The target is a DUF2132 domain-containing protein.

Target sequence: MHHDPLHGVKLAEILTLLEKTLGWKTMGETLNINCFINHPRLKSSLTFLRKTPWARTKVEILYLKTFHAHHPATKKLVRNLIEQKKNNTPQKAPEADTFNWPNLKNK

Starting minibinder: SNRSAELEAIVDALVTPLADAYQEYMQRRGEDGIDPAIQRQMSRIMNLFDRVLDNNDEDAAEEAIEEVKDLIRRLRRQ

Here is the predicted structure of the unmutated complex.
């Protein structure tokens, strides 16, 4: 069996399984991701995770440890994800006054 | 349809700078945890995003823009 437990698994499926098993509060506390601590909604969490590779990597690691702890590939995958997280340097945060903020177009 | 896509794009554009500022803040805080006031403001912003995405709530989108600006300024000061 050469398939790893992340193969073909969508982020929405990962969040759904984690939420059903642990609940949003436990996920937020375990991951130290603030929006999960006080936030009950899947849609905005997916939007956040898609834009934040460091947070997505934490979610993927928790998924592997929760559902595939004994799978032979899990230790290596977790190591690889931790290495990818180190390589995913976030952009420097913009100054609020100089950033080109989106505008809601009036029609 | 087109308006819904515009609103989604607004949320996407707000999430990126917010997530970057939040990550820098967490790195500075280390094990000290997150200021409860920042947690509450993040929760309000995420609820605003949900209202935009679920209901095409344009007032929530305008509020989200201003709340994200304010939170980024707060995060940079701490």
């Amino acid at each position: 069996m050469h398939h790893d437990p992340l193969h073909g698994v969508k982020l929405a499926e990962i969040l759904t399984l984690l939420e059903k098993t642990l609940g949003w509060k436990t996920m937020g506390e375990t991951l130290n991701i603030n929006c999960f601590i006080n936030h009950p909604r899947l849609k905005s969490s997916l939007t956040f995770l898609r834009k934040t590779p460091w947070a997505r990597t934490k979610v993927e690691i928790l998924y592997l440890k929760t559902f595939h702890a004994h799978h032979p590939a899990t230790k290596k995958l977790v190591r690889n994800l931790i290495e990818q997280k180190k390589n995913n340097t976030p952009q420097k945060a913009p100054e609020a006054d100089t950033f080109n903020w989106p505008n809601l177009k009036n029609k | 349809s087109n308006r819904s896509a515009e609103l989604e794009a607004i949320v996407d554009a707000l999430v990126t700078p917010l997530a970057d500022a939040y990550q820098e803040y967490m790195q500075r805080r280390g094990e000290d945890g997150i200021d409860p006031a920042i947690q509450r403001q993040m929760s309000r912003i995420m609820n605003l995003f949900d209202r935009v995405l679920d209901n095409n709530d344009e007032d929530a989108a305008e509020e989200a823009i201003e709340e994200v600006k304010d939170l980024i300024r707060r995060l940079r000061r701490q």

Every structure and binding effect here is a computed prediction, not a laboratory measurement.

## Candidate 1

Does the binder fare better or worse with tyrosine in place of Leu14, serine in place of Ile38 and glutamate in place of Lys69? Leu14, in helix 1, and Lys69, in helix 3, flank the target's Trp101, and Leu14 also meets Pro102. Ile38, in helix 2, grazes the target's Asn34.

Worse: predicted binding drops, and no reliable pose emerges. Two changes alter the surroundings of one tryptophan, perhaps spoiling its fit. The starting design remains the baseline.

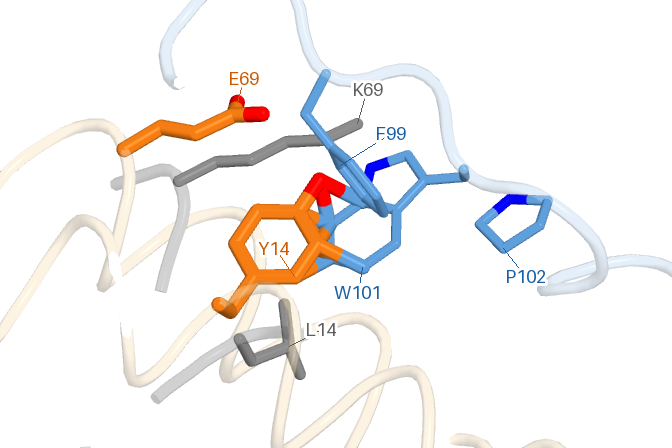
Tyr14 and Glu69 near the target's Phe99, Trp101 and Pro102, with old side chains gray, new ones orange and target residues blue. Throughout, dashed lines are the polar contacts of just the one model drawn; a bond that most other predictions lack is treated as absent in the text.

## Candidate 2

With glycine in place of Ala19 and methionine in place of Gln39, is binding tightened or loosened? Ala19, in helix 1, rests on the target's Thr52, and Gln39, in helix 2, on its Asn34.

Tightened, by the look of the model, so both changes enter the baseline. Gly19 lightly touches the target's Phe48, Thr52 and Trp54, and Met39 brushes Asn34 and Cys35. The binder's Tyr22 gains contact with the target's Cys35 and Phe36, so losing a methyl group may let helix 1 settle closer.

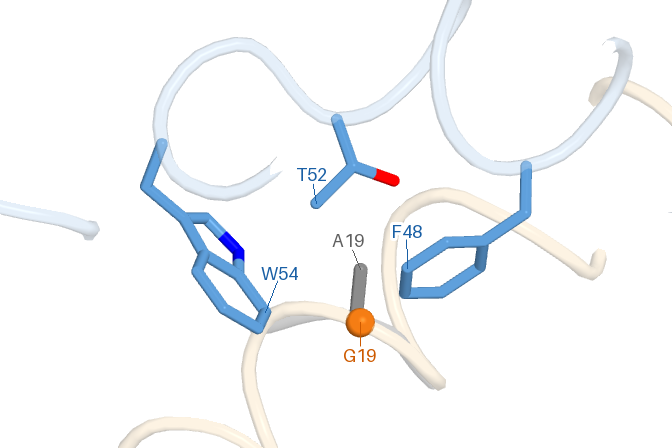
Glycine in place of Ala19, by the target's Phe48, Thr52 and Trp54.

## Candidate 3

Could leucine in place of Val11, tyrosine in place of Asp20 and isoleucine in place of Met42 give a tighter hold? Val11 skims the target's Thr47, Asp20 skims Gln91 and Ala93, and Met42 lies against Cys35 and Phe36.

No, the predicted hold is far looser, with no dependable placement. Branched isoleucine may not follow methionine's flexible path, though either other change could be responsible.

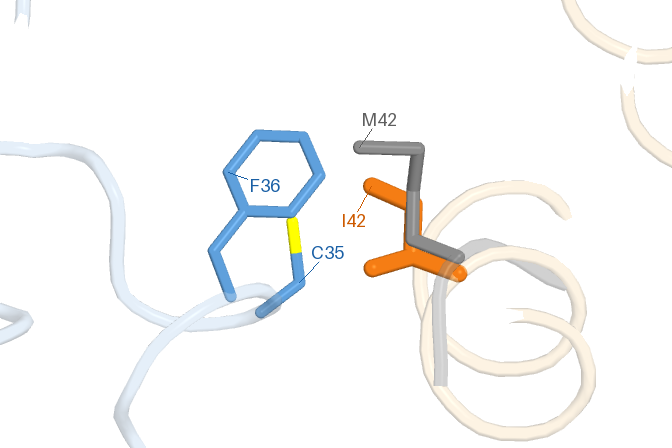
Isoleucine in place of Met42, drawn on the baseline's pose by the target's Cys35 and Phe36.

## Candidate 4

In what direction, if any, would glutamate in place of Asp54 and aspartate in place of Glu58 move binding? Asp54, in helix 2, forms salt bridges with the target's Arg41 and Lys43, while Glu58, in helix 3, just reaches Leu104.

Sharply downward in the prediction, which settles on no clear complex. Both charges are preserved, so side-chain length or helix stability may matter here.

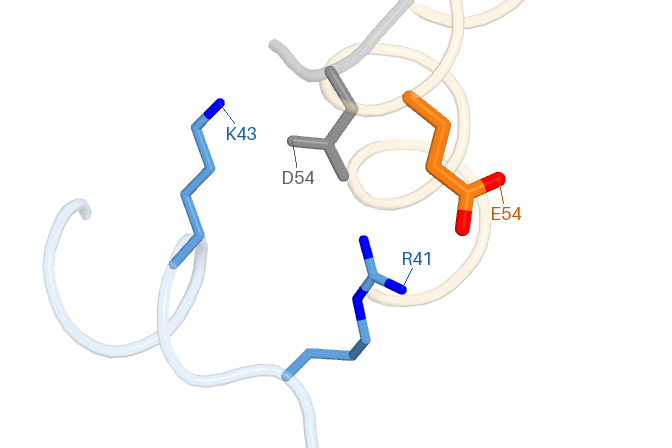
Glutamate in place of Asp54, drawn on the baseline's pose by the target's Arg41 and Lys43.

## Candidate 5

What happens to affinity with aspartate in place of Val11 and valine in place of Ile65? Val11 has its light contact with the target's Thr47, and Ile65, in helix 3, leans on Pro102.

Computed affinity falls steeply, and the pose becomes uncertain. Aspartate may put a charge somewhere poorly hydrated, while the shorter valine could leave a gap beside the proline.

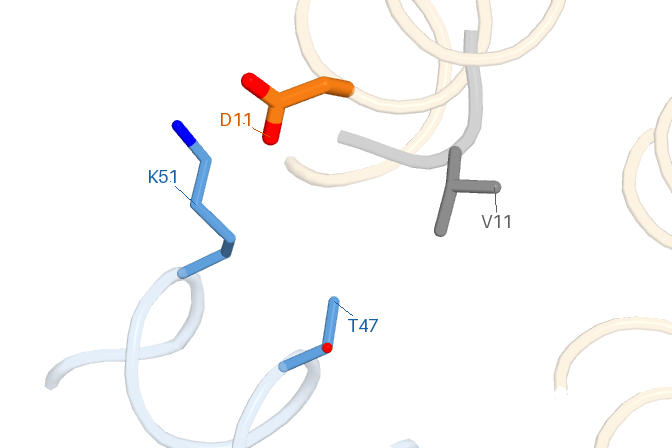
Aspartate in place of Val11, drawn on the baseline's pose by the target's Thr47 and Lys51.

## Candidate 6

Is binding better or worse with glutamate in place of Gln23, alanine in place of Met46, phenylalanine in place of Leu53 and glutamine in place of Arg76? Gln23 hydrogen-bonds to the target's Trp54 and touches Pro90. Met46 meets the target's Phe36 and Ser44, Leu53 holds Lys43 through packing and a backbone hydrogen bond, and Arg76 pairs with Glu95 while sitting near the like-charged Lys92.

Much worse, the model predicts, offering no trustworthy pose. Alanine gives up most of methionine's nonpolar surface, one plausible cost among four changes.

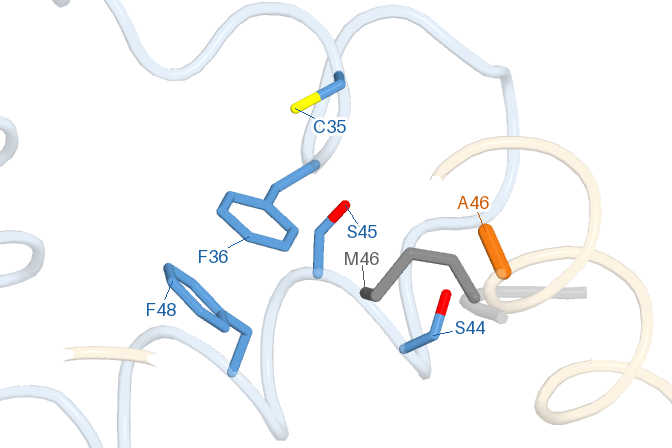
Alanine in place of Met46, drawn on the baseline's pose by the target's Cys35, Phe36, Ser44 and Phe48.

## Candidate 7

Does tyrosine in place of Val68 tighten or loosen binding? This helix 3 valine sits against the target's Trp101.

It loosens predicted binding and leaves the placement unresolved. Since this is the only change, the likely lesson is that the space beside the tryptophan suits a compact side chain better than a second large ring.

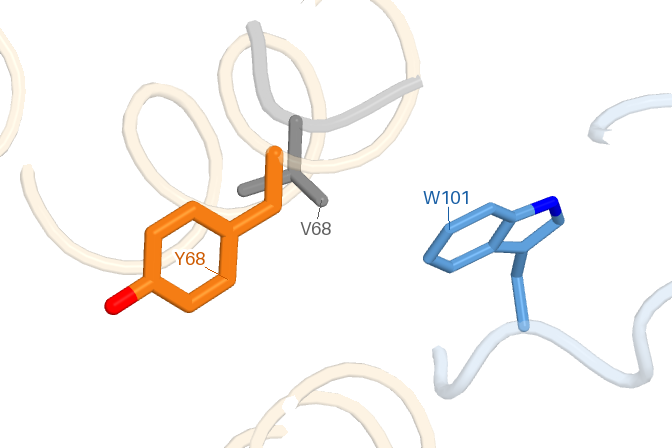
Tyrosine in place of Val68, drawn on the baseline's pose by the target's Trp101.

## Candidate 8

Could isoleucine in place of Arg3 strengthen the hold? Near the start of helix 1, Arg3 hydrogen-bonds to the backbone of the target's Lys105.

No, the modelled hold is much looser, without a convincing pose. Isoleucine's side chain cannot make that bond, but one peripheral contact hardly explains so large a loss.

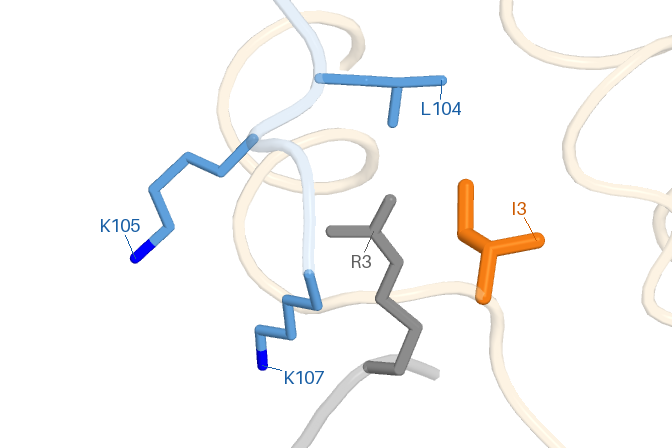
Isoleucine in place of Arg3, drawn on the baseline's pose by the target's Leu104, Lys105 and Lys107.

## Candidate 9

Which way, if any, would glutamate in place of Asp20 move binding? From helix 1, Asp20 grazes the target's Gln91 and Ala93.

Predicted binding stays about where it is, and the baseline keeps aspartate. Glutamate brushes the target's loop from Pro90 to Ala93, apparently too lightly to matter. The binder's Arg3 also loses its hydrogen bond to the target's Lys105, suggesting that bond is dispensable.

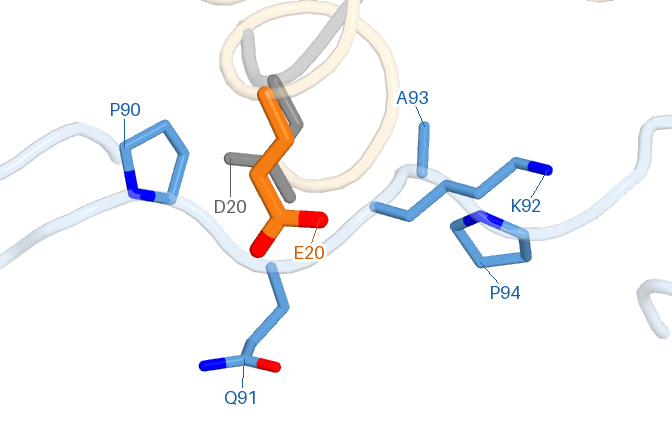
Glutamate in place of Asp20, along the target's Pro90 to Pro94.

## Candidate 10

What happens to affinity with leucine in place of Val15 and serine in place of Gln23? Both sit in helix 1, Val15 against the target's Phe48 and Lys51, and Gln23 against Trp54 and Pro90.

Predicted affinity plunges, and no firm pose is found. Leucine may crowd a snug site, while serine is probably too short to cover the tryptophan.

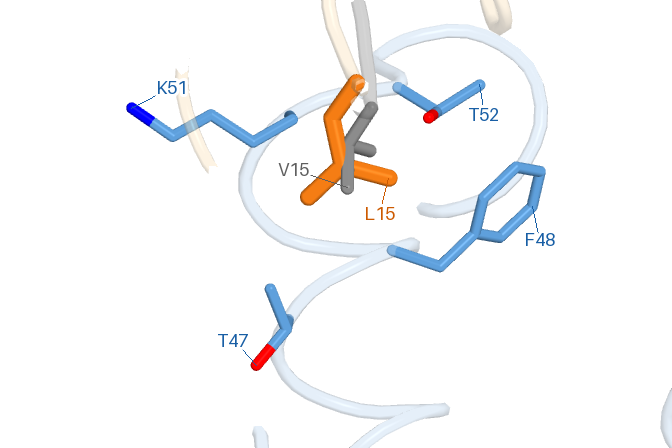
Leucine in place of Val15, by the target's Thr47, Phe48, Lys51 and Thr52.

## Candidate 11

Does the binder do better or worse with tyrosine in place of Arg3, lysine in place of Met46 and glutamate in place of Phe49? Arg3 bonds to the backbone of the target's Lys105. In helix 2, Met46 contacts the target's Phe36 and Ser44, and Phe49 skims Ser44.

Far worse, by prediction, with the docking left in doubt. Two hydrophobic side chains become charged, which could disrupt both the interface and the binder's own packing.

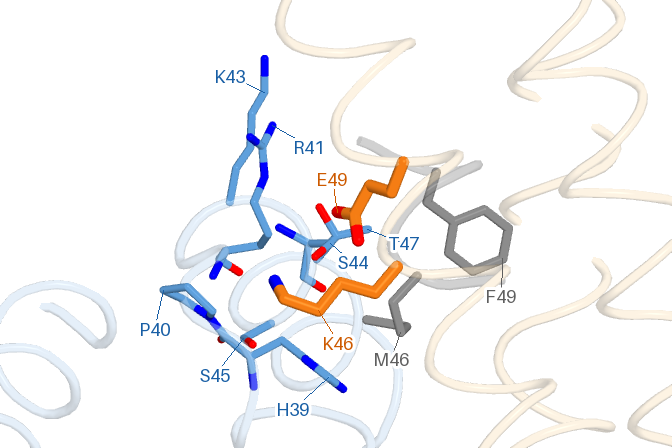
Lys46 and Glu49, drawn on the baseline's pose by the target's His39, Arg41 and Ser44.

## Candidate 12

Is binding tightened or loosened by tyrosine in place of Asn2, arginine in place of Ile10, tryptophan in place of Leu53 and isoleucine in place of Lys69? Asn2 has no steady partner. Ile10 touches the target's Pro102 and Leu104, Leu53 its Lys43, and Lys69 its Trp101.

Greatly loosened, the calculation suggests, and no credible pose remains. Arginine brings charge to a nonpolar patch and tryptophan adds considerable bulk, but their effects cannot be separated from the rest.

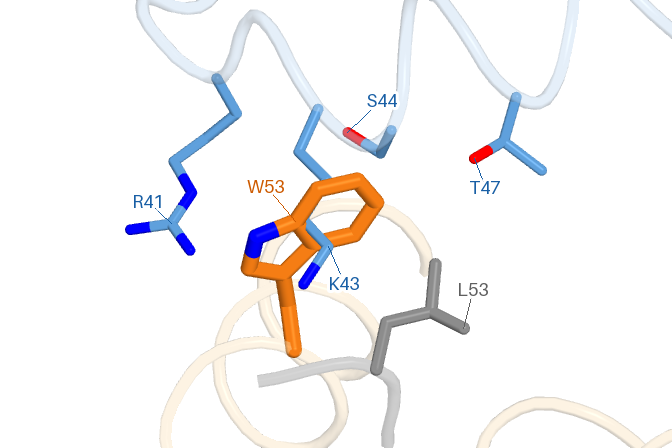
Tryptophan in place of Leu53, drawn on the baseline's pose by the target's Arg41, Lys43, Ser44 and Thr47.

## Candidate 13

Could leucine in place of Glu6, glutamate in place of Ala13 and threonine in place of Met46 tighten the hold? Glu6 grazes the target's Lys105, Ala13 rests on Pro102, and Met46 on Phe36 and Ser44.

No, a far looser hold is predicted, with no settled arrangement. Like alanine and lysine, threonine may supply too little hydrophobic surface at position 46, though none is tested alone.

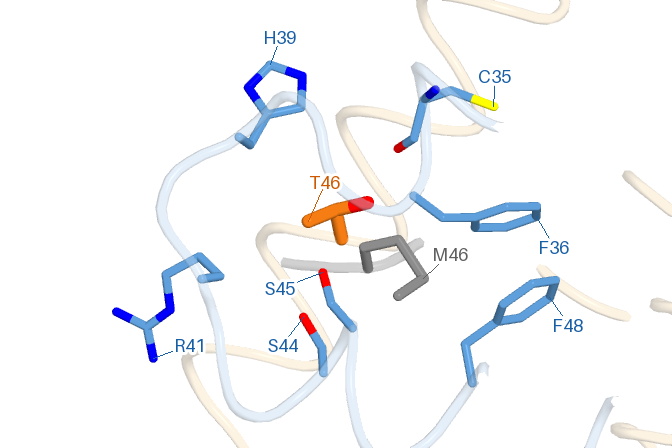
Threonine in place of Met46, drawn on the baseline's pose by the target's Cys35, Phe36, Ser44 and Phe48.

## Candidate 14

In what direction would tyrosine in place of Phe49 and leucine in place of Lys69 move binding, if at all? Phe49 lightly touches the target's Ser44, and Lys69 lies along Trp101.

Steeply downward in the model, which cannot place the binder reliably. The added hydroxyl may be hard to bury, or leucine may lack lysine's reach along the tryptophan ring.

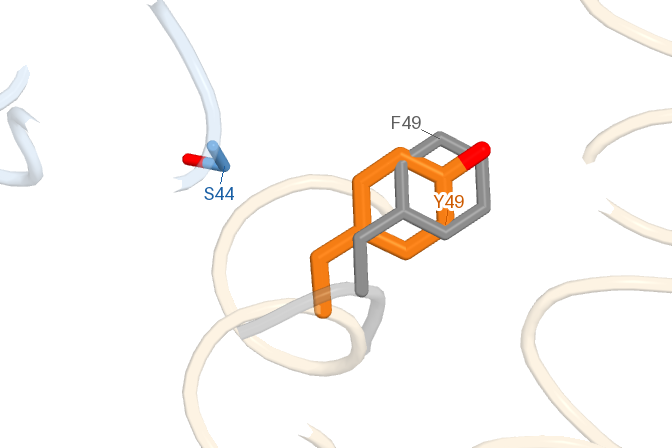
Tyrosine in place of Phe49, drawn on the baseline's pose by the target's Ser44.

## Candidate 15

What happens to affinity with tyrosine in place of Gln23? This helix 1 glutamine hydrogen-bonds to the target's Trp54 and packs against both it and Pro90.

Predicted affinity rises, and Tyr23 joins the baseline. It gives up the bond to the target's Trp54, but packs against Trp54, Thr89 and Pro90 and hydrogen-bonds to Thr89. A broad ring probably spans this site better than glutamine, glutamate or serine can.

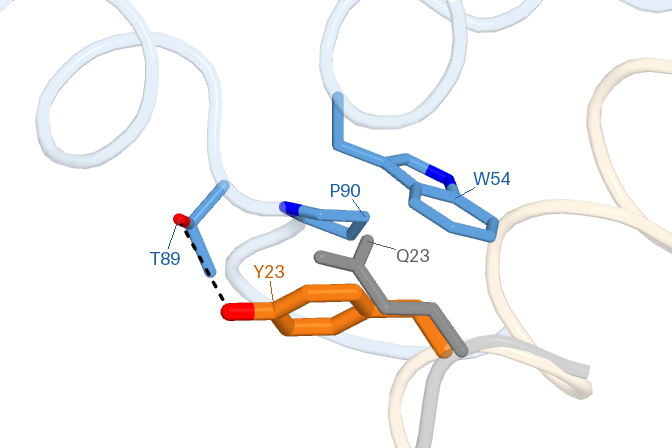
Tyrosine in place of Gln23, by the target's Trp54, Thr89 and Pro90.

## Candidate 16

Is binding better or worse with phenylalanine in place of Ile72? This helix 3 isoleucine is another neighbor of the target's Trp101.

Neither: predicted binding is about the same, so Ile72 stays. The ring keeps that contact and adds the target's Ala93 and Ala96. However, the binder's Pro17 loses the target's Pro94, and Arg73 loses its salt bridge to Asp97, so gains and losses may cancel.

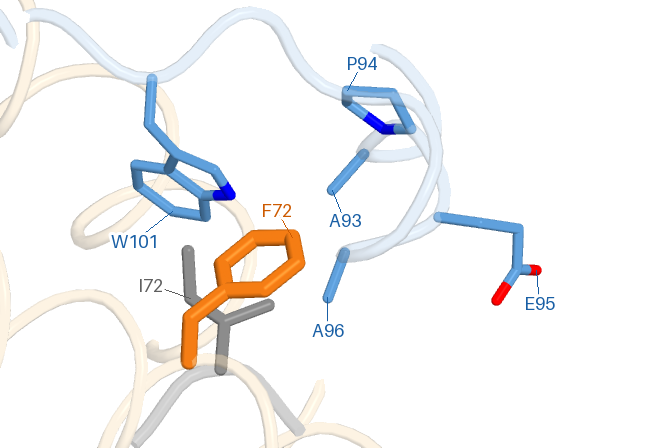
Phenylalanine in place of Ile72, by the target's Ala93, Ala96 and Trp101.

## Candidate 17

Is binding tightened or loosened with glutamine in place of Ala13, glutamate in place of Tyr22, valine in place of Glu24 and phenylalanine in place of Met46? Ala13 touches the target's Pro102, and Tyr22 its Cys35, Phe36 and Trp54. Glu24 meets the target's Lys92 and Ala93, bonding to the latter's backbone, and Met46 meets Phe36 and Ser44.

Tightened, according to the prediction, and all four carry forward. Gln13 and Val24 keep their positions' partners, minus the hydrogen bond. Glu22 bonds to the side chain and backbone of the target's Asn34, while Phe46 reaches Cys35, His39, Ser44 and Phe48. New polar bonds and broader hydrophobic packing could both contribute.

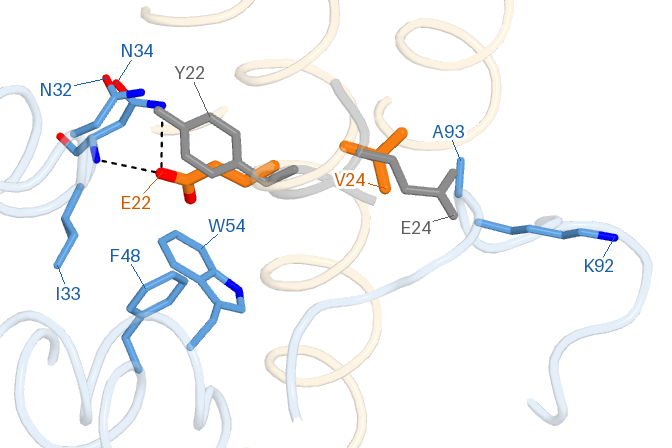
Glu22 and Val24, by the target's Asn34, Trp54, Lys92 and Ala93.

## Candidate 18

Could leucine in place of Pro17, glycine in place of Ser43 and alanine in place of Glu58 give a tighter hold? Pro17 contacts the target's Pro94, Phe99 and Trp101, Ser43 bonds to the backbone of Asn38, and Glu58 touches Leu104.

Yes, the computed hold is tighter, and all three are kept. Leu17 retains the target's Phe99 and Trp101, while Gly43 and Ala58 make only faint contacts. Removing proline may relax helix 1, where Tyr25 now reaches the target's Ala93 and Gln27 bonds to the backbone of Asn32.

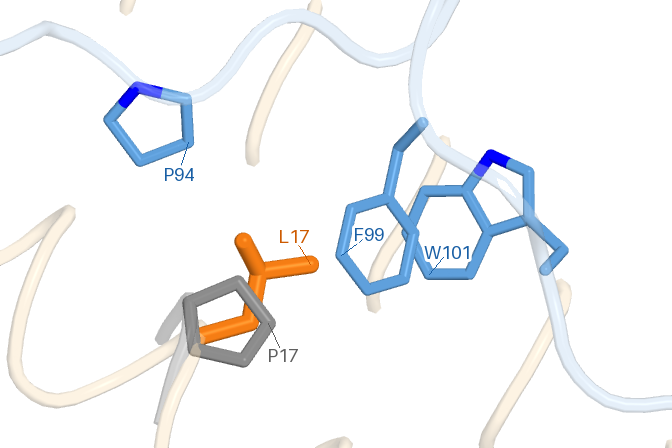
Leucine in place of Pro17, by the target's Pro94, Phe99 and Trp101.

## What this target wants

Candidate 18 is the best design overall, with a confidently modelled interface and far better predicted binding than the start.

Final sequence: SNRSAELEAIVDQLVTLLGDAEYVYMQRRGEDGIDPAIMRQMGRIFNLFDRVLDNNDADAAEEAIEEVKDLIRRLRRQ

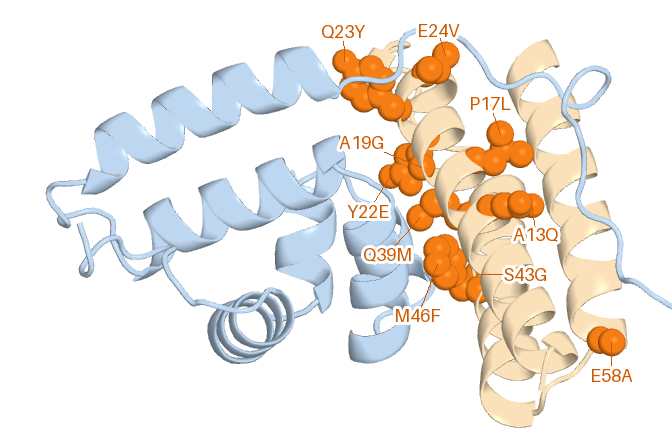
The final complex, with the target pale blue, the binder pale orange and side chains that differ from the start as orange spheres.

The predictions favor close nonpolar packing around the target's Trp101, supplied by the binder's Leu14, Leu17, Ile65, Val68 and the long chain of Lys69. Binder Ile10 extends this patch to the target's Pro102 and Leu104. Tyrosine at 68 is disfavored, and every candidate replacing Lys69 fares worse, though always with other changes.

Around the target's Trp54 and Phe48, they favor glycine at binder position 19, compact valine at 15, and rings at 23 and 46. Only Tyr23 shows its benefit in isolation. Polar partners complete the modelled interface: binder Glu22 with the target's Asn34, Gln27 with Asn32 and Lys58, Asp50 with His39 and Arg41, Asp54 with Lys43, and Arg73 with Asp97.

The predictions argue against isoleucine at binder position 3 and, more tentatively, against small or charged residues at 23 and 46, or new charges at hydrophobic positions 10, 11 and 49. Extra contacts alone, as at 20 and 72, bring no predicted gain.